Q: What is the target?

A: A winged helix-turn-helix domain-containing protein from Streptomyces umbrinus, or possibly one domain of it.

Q: The target sequence is: MGQGRAAVLQALEDGGTTSEAARRAGVTSATVSEHVRILREAGLTASVRDRNTMLHVPTPLGLSLLTANRSGEVRRRGTESEEAVVC

The starting binder, a nanobody, is: QVQLVESGGSLVQPGGSLRLSCAASGRTFGINAMGWFRQAPGKEREFVAAIDLSGGVTNYADSAKGRFTLSRDNTKNTVYLQMNSLKPDDTAVYYCAALELPLGSSLSRLYDYWGQGTQVTVSS

Where do they meet?

A: On a mostly helical surface that includes target R5, A42 to L44, and T59 to N69. Numbering is sequential along each chain, not by an antibody scheme. All structures and binding effects here are computed predictions, not experimental findings.

Q: Each design changes the template, the best binder so far. Take N to Y at position 32 in CDR1 and L to N at position 107 in CDR3. N32 grazes target L65 and A68, and L107's backbone hydrogen-bonds to target R5. Favourable or unfavourable?

A: Strongly unfavourable, by prediction. No reliable pose emerges, so contacts cannot show which change is responsible.

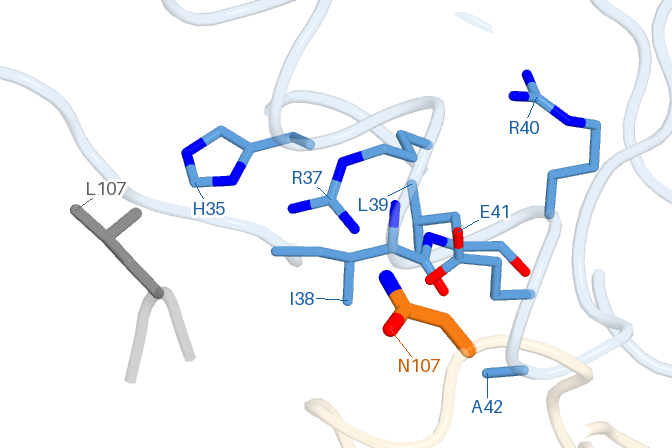
L to N at position 107 near target I38 to A42, with the old side chain gray, the new one orange and target residues blue. Dashes in these pictures mark polar contacts in a single prediction; only those that persist from model to model count as bonds in the text.

Q: Rate N to T at position 59 in CDR2 with P to W at position 102 in CDR3. N59 hydrogen-bonds to target G43's backbone and rests on T59 and L61; P102 brushes target N69 and R76.

A: Null for predicted affinity, so the template stays. The threonine hydrogen-bonds to target L61's backbone instead, and W102 meets target A6 and hydrogen-bonds to N69. But the pose moves and binder L99, L101 and L103 each lose a contact, perhaps cancelling the gains.

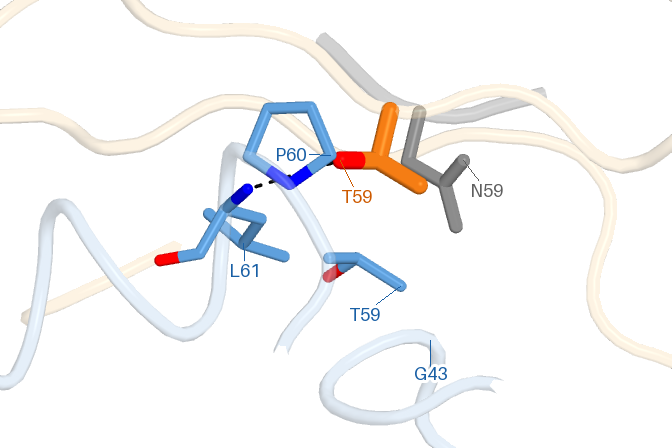
N to T at position 59, with target G43, T59, P60 and L61.

Q: In CDR3, G104 has no lasting contact, and L107 has its backbone bond to target R5. Is binding worse with G to K at position 104 and L to S at position 107?

A: No, it is predicted to be better, and this becomes the template. Both new residues only skim target R5, so contacts don't explain the gain. Replacing a flexible glycine might steady the loop.

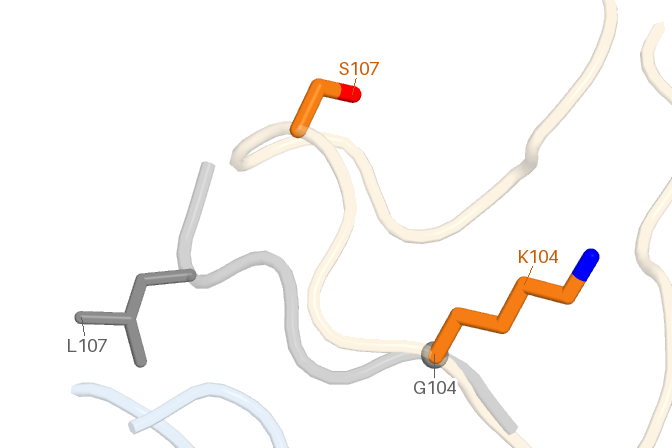
G to K at position 104 and L to S at position 107, with no target residue close enough to draw.

Q: I51 in CDR2 grazes target L61, and L101 in CDR3 lies against target A68 and N69. Are I to R at position 51 and L to V at position 101 likely to be harmful?

A: Yes, likely harmful in the model. Both keep their partners, and binder V57 gains target L61, but binder A33 loses target L65. The shorter valine may fit less snugly, or arginine may disturb its own loop.

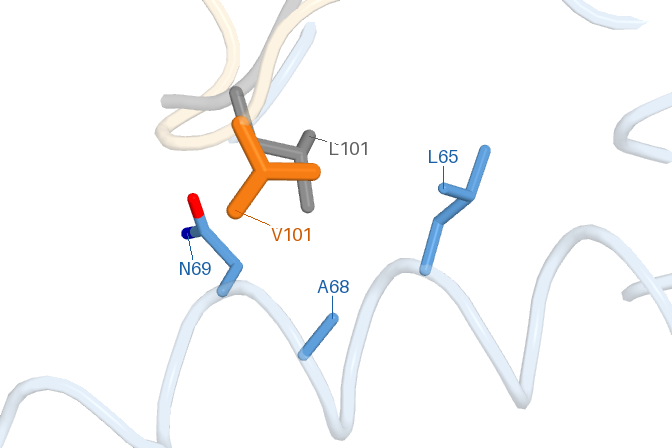
L to V at position 101, with target L65, A68 and N69.

Q: Would K to A at position 104 and Y to S at position 111 be worth keeping? In CDR3, K104 skims target R5, while Y111 rests on target A42 and hydrogen-bonds to its backbone.

A: No, predicted binding declines sharply, with no dependable pose. Serine is probably too short to replace tyrosine's ring and hydroxyl, though losing the lysine may also matter.

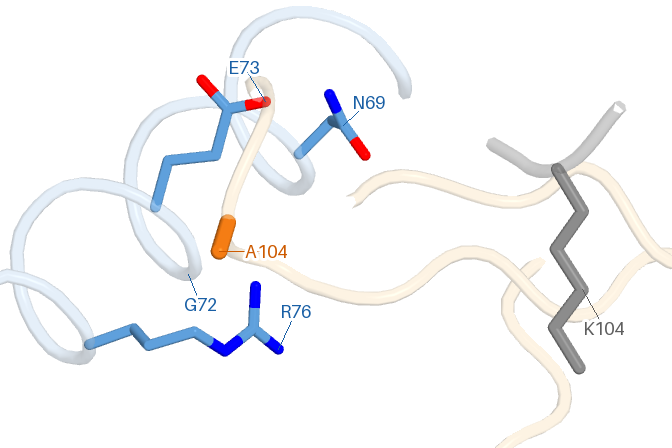
K to A at position 104, with target N69, G72, E73 and R76.

Q: In CDR2, D52 hydrogen-bonds to target S64, and V57 sits against target P60 and S64. State whether D to L at position 52 with V to I at position 57 is favourable.

A: Very unfavourable, the model predicts, and the pose is uncertain. Leucine's side chain cannot accept a hydrogen bond from serine, a plausible cause, but the larger isoleucine could also crowd the site.

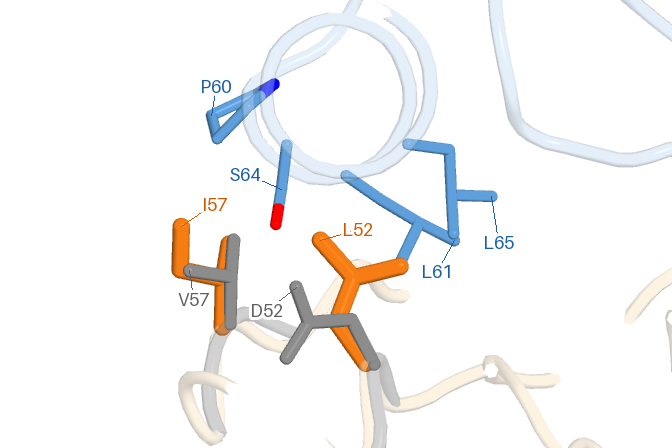
D to L at position 52 and V to I at position 57, with target P60, L61, S64 and L65.

Q: Rate N to Q at position 32 with R to K at position 109. N32 lightly touches target L65 and A68; R109, in CDR3, has no lasting contact.

A: Positive for predicted affinity, and both changes enter the template. Q32 now packs against target L65 and A68, and binder L103 settles against target N69. K109 stays clear of the target. Glutamine's extra methylene probably supplies the reach, though its effect isn't isolated.

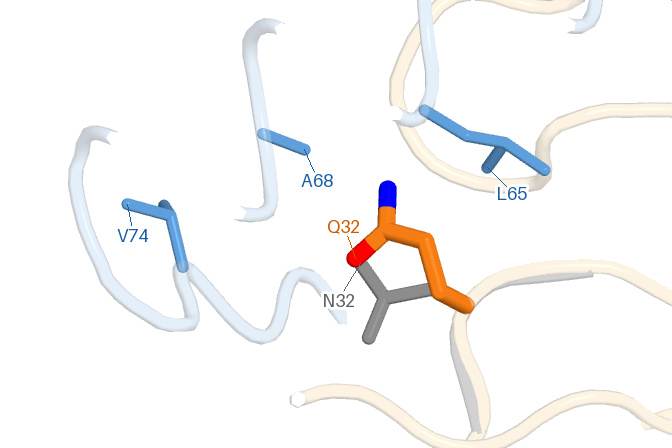
N to Q at position 32, with target L65, A68 and V74.

Q: Q32 has those contacts, and L110 in CDR3 nestles against target R5, A42 and L44. Is the design with Q to S at position 32 and L to F at position 110 worse than the template?

A: Yes, far worse in the prediction. F110 additionally reaches target I38 and L39, but the pose shifts and S32 merely grazes target L65. The ring may push the binder out of place, or serine may be too short.

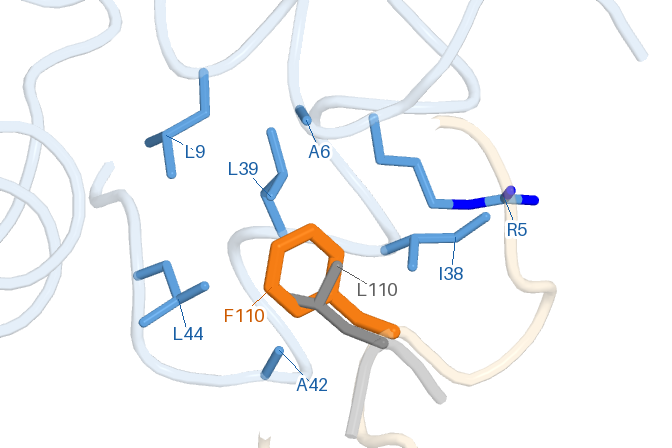
L to F at position 110, with target R5, I38, L39, A42 and L44.

Q: Neither L53 nor S54 in CDR2 holds a steady contact. Are L to K at position 53 and S to D at position 54 likely to hurt?

A: Yes, they are predicted to. Neither gains a partner, and as the pose moves, binder Q32 and A33 leave target L65, and binder D52 stops packing against target S64. The new charges may unsettle the loop.

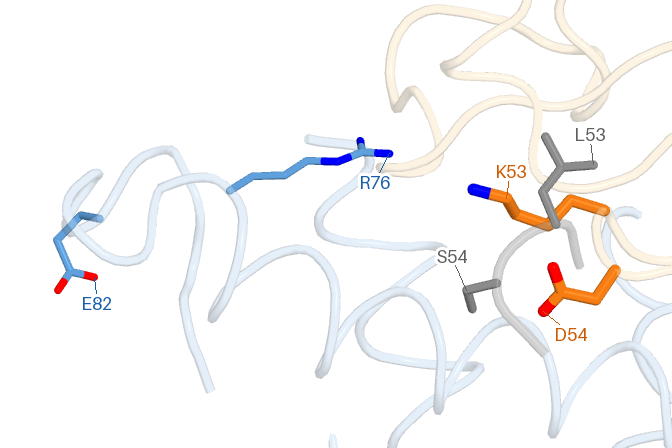
L to K at position 53 and S to D at position 54, with target R76 and E82.

Q: G55 and G56 in CDR2 also lack steady contacts. Would G to I at position 55 and G to Y at position 56 be worth adopting?

A: Not especially; predicted binding barely changes, so the template stays. In a shifted pose, I55 meets target S64, Y56 finds no partner, and binder S105 hydrogen-bonds to target R5's backbone. The loop seems to tolerate bulk here without profiting.

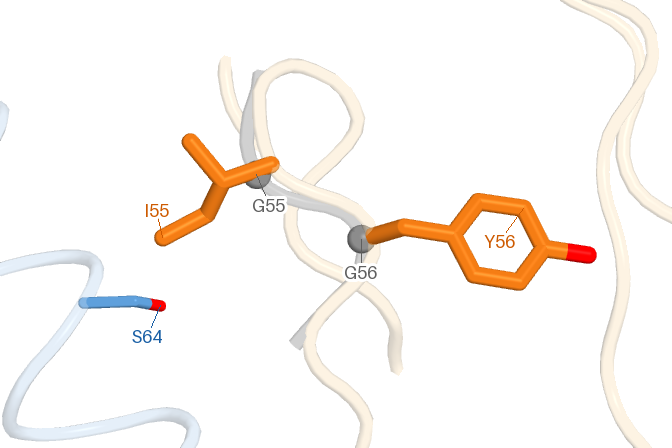
G to I at position 55 and G to Y at position 56, with target S64.

Q: Is S to Y at position 54 with T to V at position 58 favourable or unfavourable? In CDR2, S54 has no regular partner and T58 brushes target L61.

A: Neither; it looks neutral in the model and isn't kept. Y54 leans on target R75 and V58 brushes target P60, but binder A33 loses target L65 and binder L103 loses target N69. A peripheral gain may be offsetting central losses.

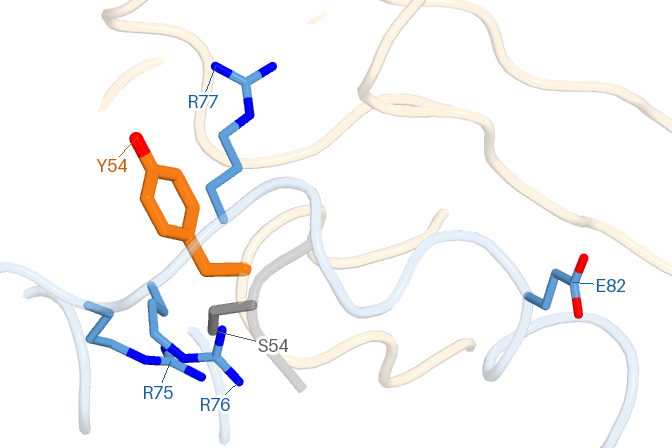
S to Y at position 54, with target R75, R76, R77 and E82.

Q: Rate P to I at position 102 with L to T at position 103. P102 grazes target N69 and E73; L103 contacts target A6 and N69, hydrogen-bonding to the latter through its backbone.

A: Strongly negative for predicted affinity. Neither new residue holds the target, the pose shifts, and binder A33, L99 and L101 lose contacts at target L65 and A68. Proline may have shaped the loop, and threonine offers less hydrophobic surface than leucine.

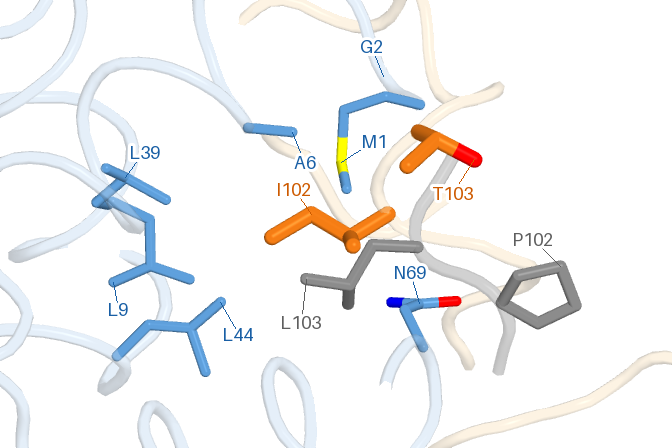
P to I at position 102 and L to T at position 103, with target A6, L9 and N69.

Q: G55 has no lasting contact, and L99 in CDR3 lies against target L65. Is binding worse with G to E at position 55 and L to F at position 99?

A: Yes, it is predicted to be much worse, with no trustworthy pose. The ring may crowd target L65. Position 55 accepts isoleucine in another design, but a charge there could behave differently.

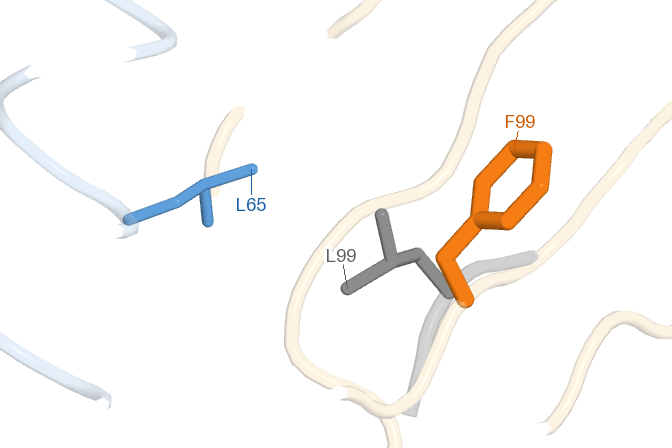
L to F at position 99, with target L65.

Q: Are F to S at position 29 in CDR1 and S to L at position 107 likely to be harmful? F29 grazes target R75, and S107 grazes target R5.

A: Yes, the model expects harm. L107 regains its backbone bond to target R5, but S29 has no partner, the pose moves, and binder L103 stops packing against target N69. Phenylalanine may support CDR1's shape, or serine may suit position 107 better.

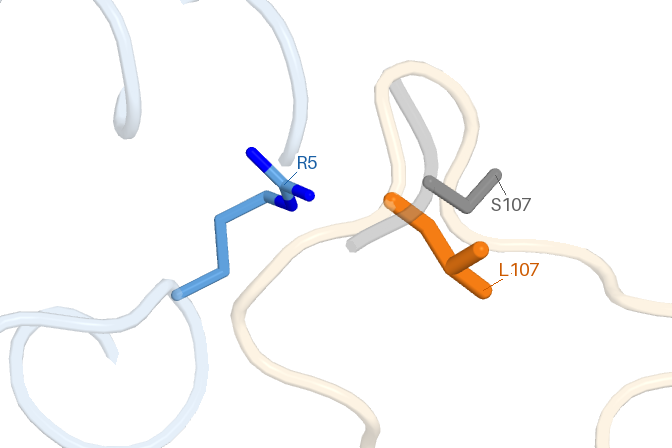
S to L at position 107, with target R5.

Q: L103 contacts target A6 and N69, and S106 in CDR3 skims target R5. Would L to I at position 103 and S to G at position 106 be worth keeping?

A: Yes, predicted binding improves, making this the template. I103 keeps the packing and backbone bond at target N69, though not the A6 contact, and G106 still skims R5. Binder S105 gains a hydrogen bond to target R5's backbone, while binder L99 loses target L65. Glycine's flexibility may help S105 into place.

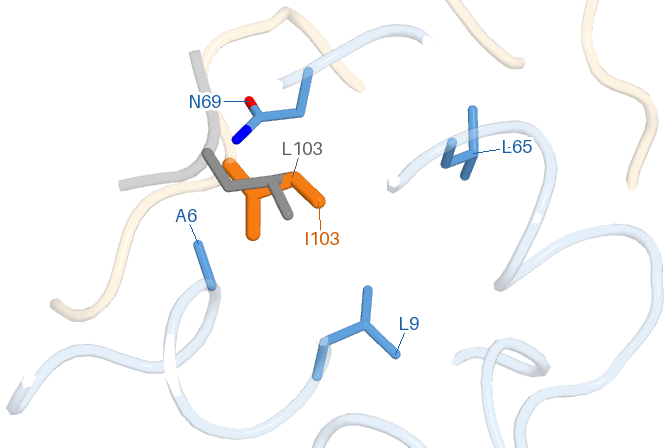
L to I at position 103, with target A6, L9, L65 and N69.

Q: A50 in CDR2 brushes target L61, and I103 holds target N69. State whether A to T at position 50 with I to F at position 103 is favourable.

A: Highly unfavourable by prediction, with no credible pose. Either larger side chain could overfill its space.

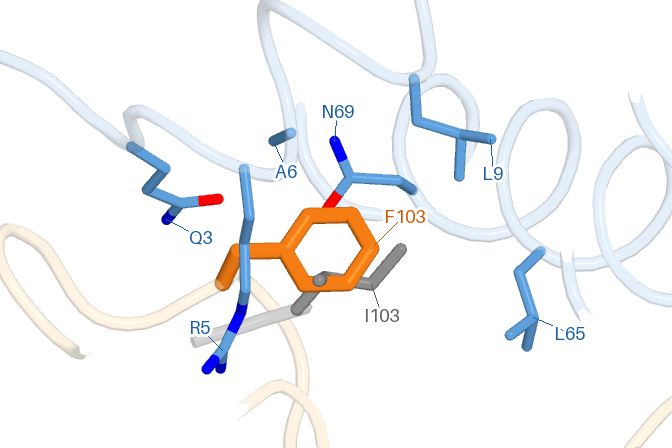
I to F at position 103, with target A6, L9, L65 and N69.

Q: Which design is best overall?

A: The one carrying Q32, I103, K104, G106, S107 and K109. It is predicted to bind far better than the start, with a confidently modelled interface.

Its sequence is: QVQLVESGGSLVQPGGSLRLSCAASGRTFGIQAMGWFRQAPGKEREFVAAIDLSGGVTNYADSAKGRFTLSRDNTKNTVYLQMNSLKPDDTAVYYCAALELPIKSGSSKLYDYWGQGTQVTVSS

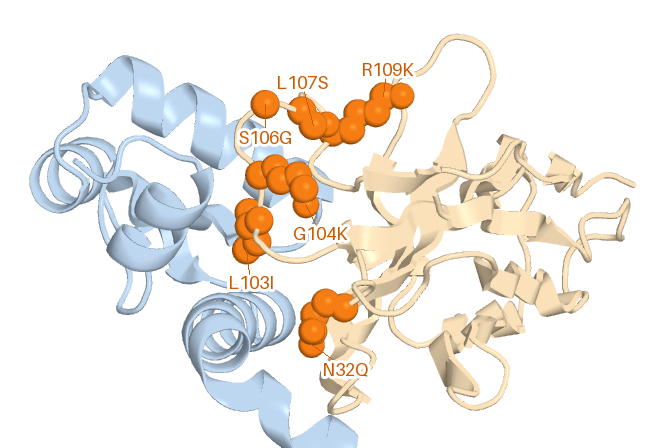
The final complex, with the target pale blue, the binder pale orange and side chains that differ from the start as orange spheres.

Q: What does this target want from a binder?

A: The predictions favour close packing along its helices, backed by hydrogen bonds. Around target L65, A68 and N69, that means glutamine's reach at binder position 32, alanine at 33, leucine at 101 and a branched aliphatic residue at 103, whose backbone bonds to N69. From target T59 to S64, they favour a hydrogen-bond acceptor such as binder D52, alongside V57 and N59. Target A42 is covered by binder framework residues F37 and F47, plus L110 and Y111. Target R5 takes hydrogen bonds from the backbone of binder K104, S105 and S107.

Since changes come in pairs, individual blame remains uncertain. Still, the predictions argue against aromatic rings at binder positions 32, 99, 103 and 110, against removing the hydrogen-bonding side chains of D52 or Y111, and against charges at positions 53 to 55. Extra contacts bring no predicted benefit in the designs that lose established ones around target L65 and N69 while the pose shifts.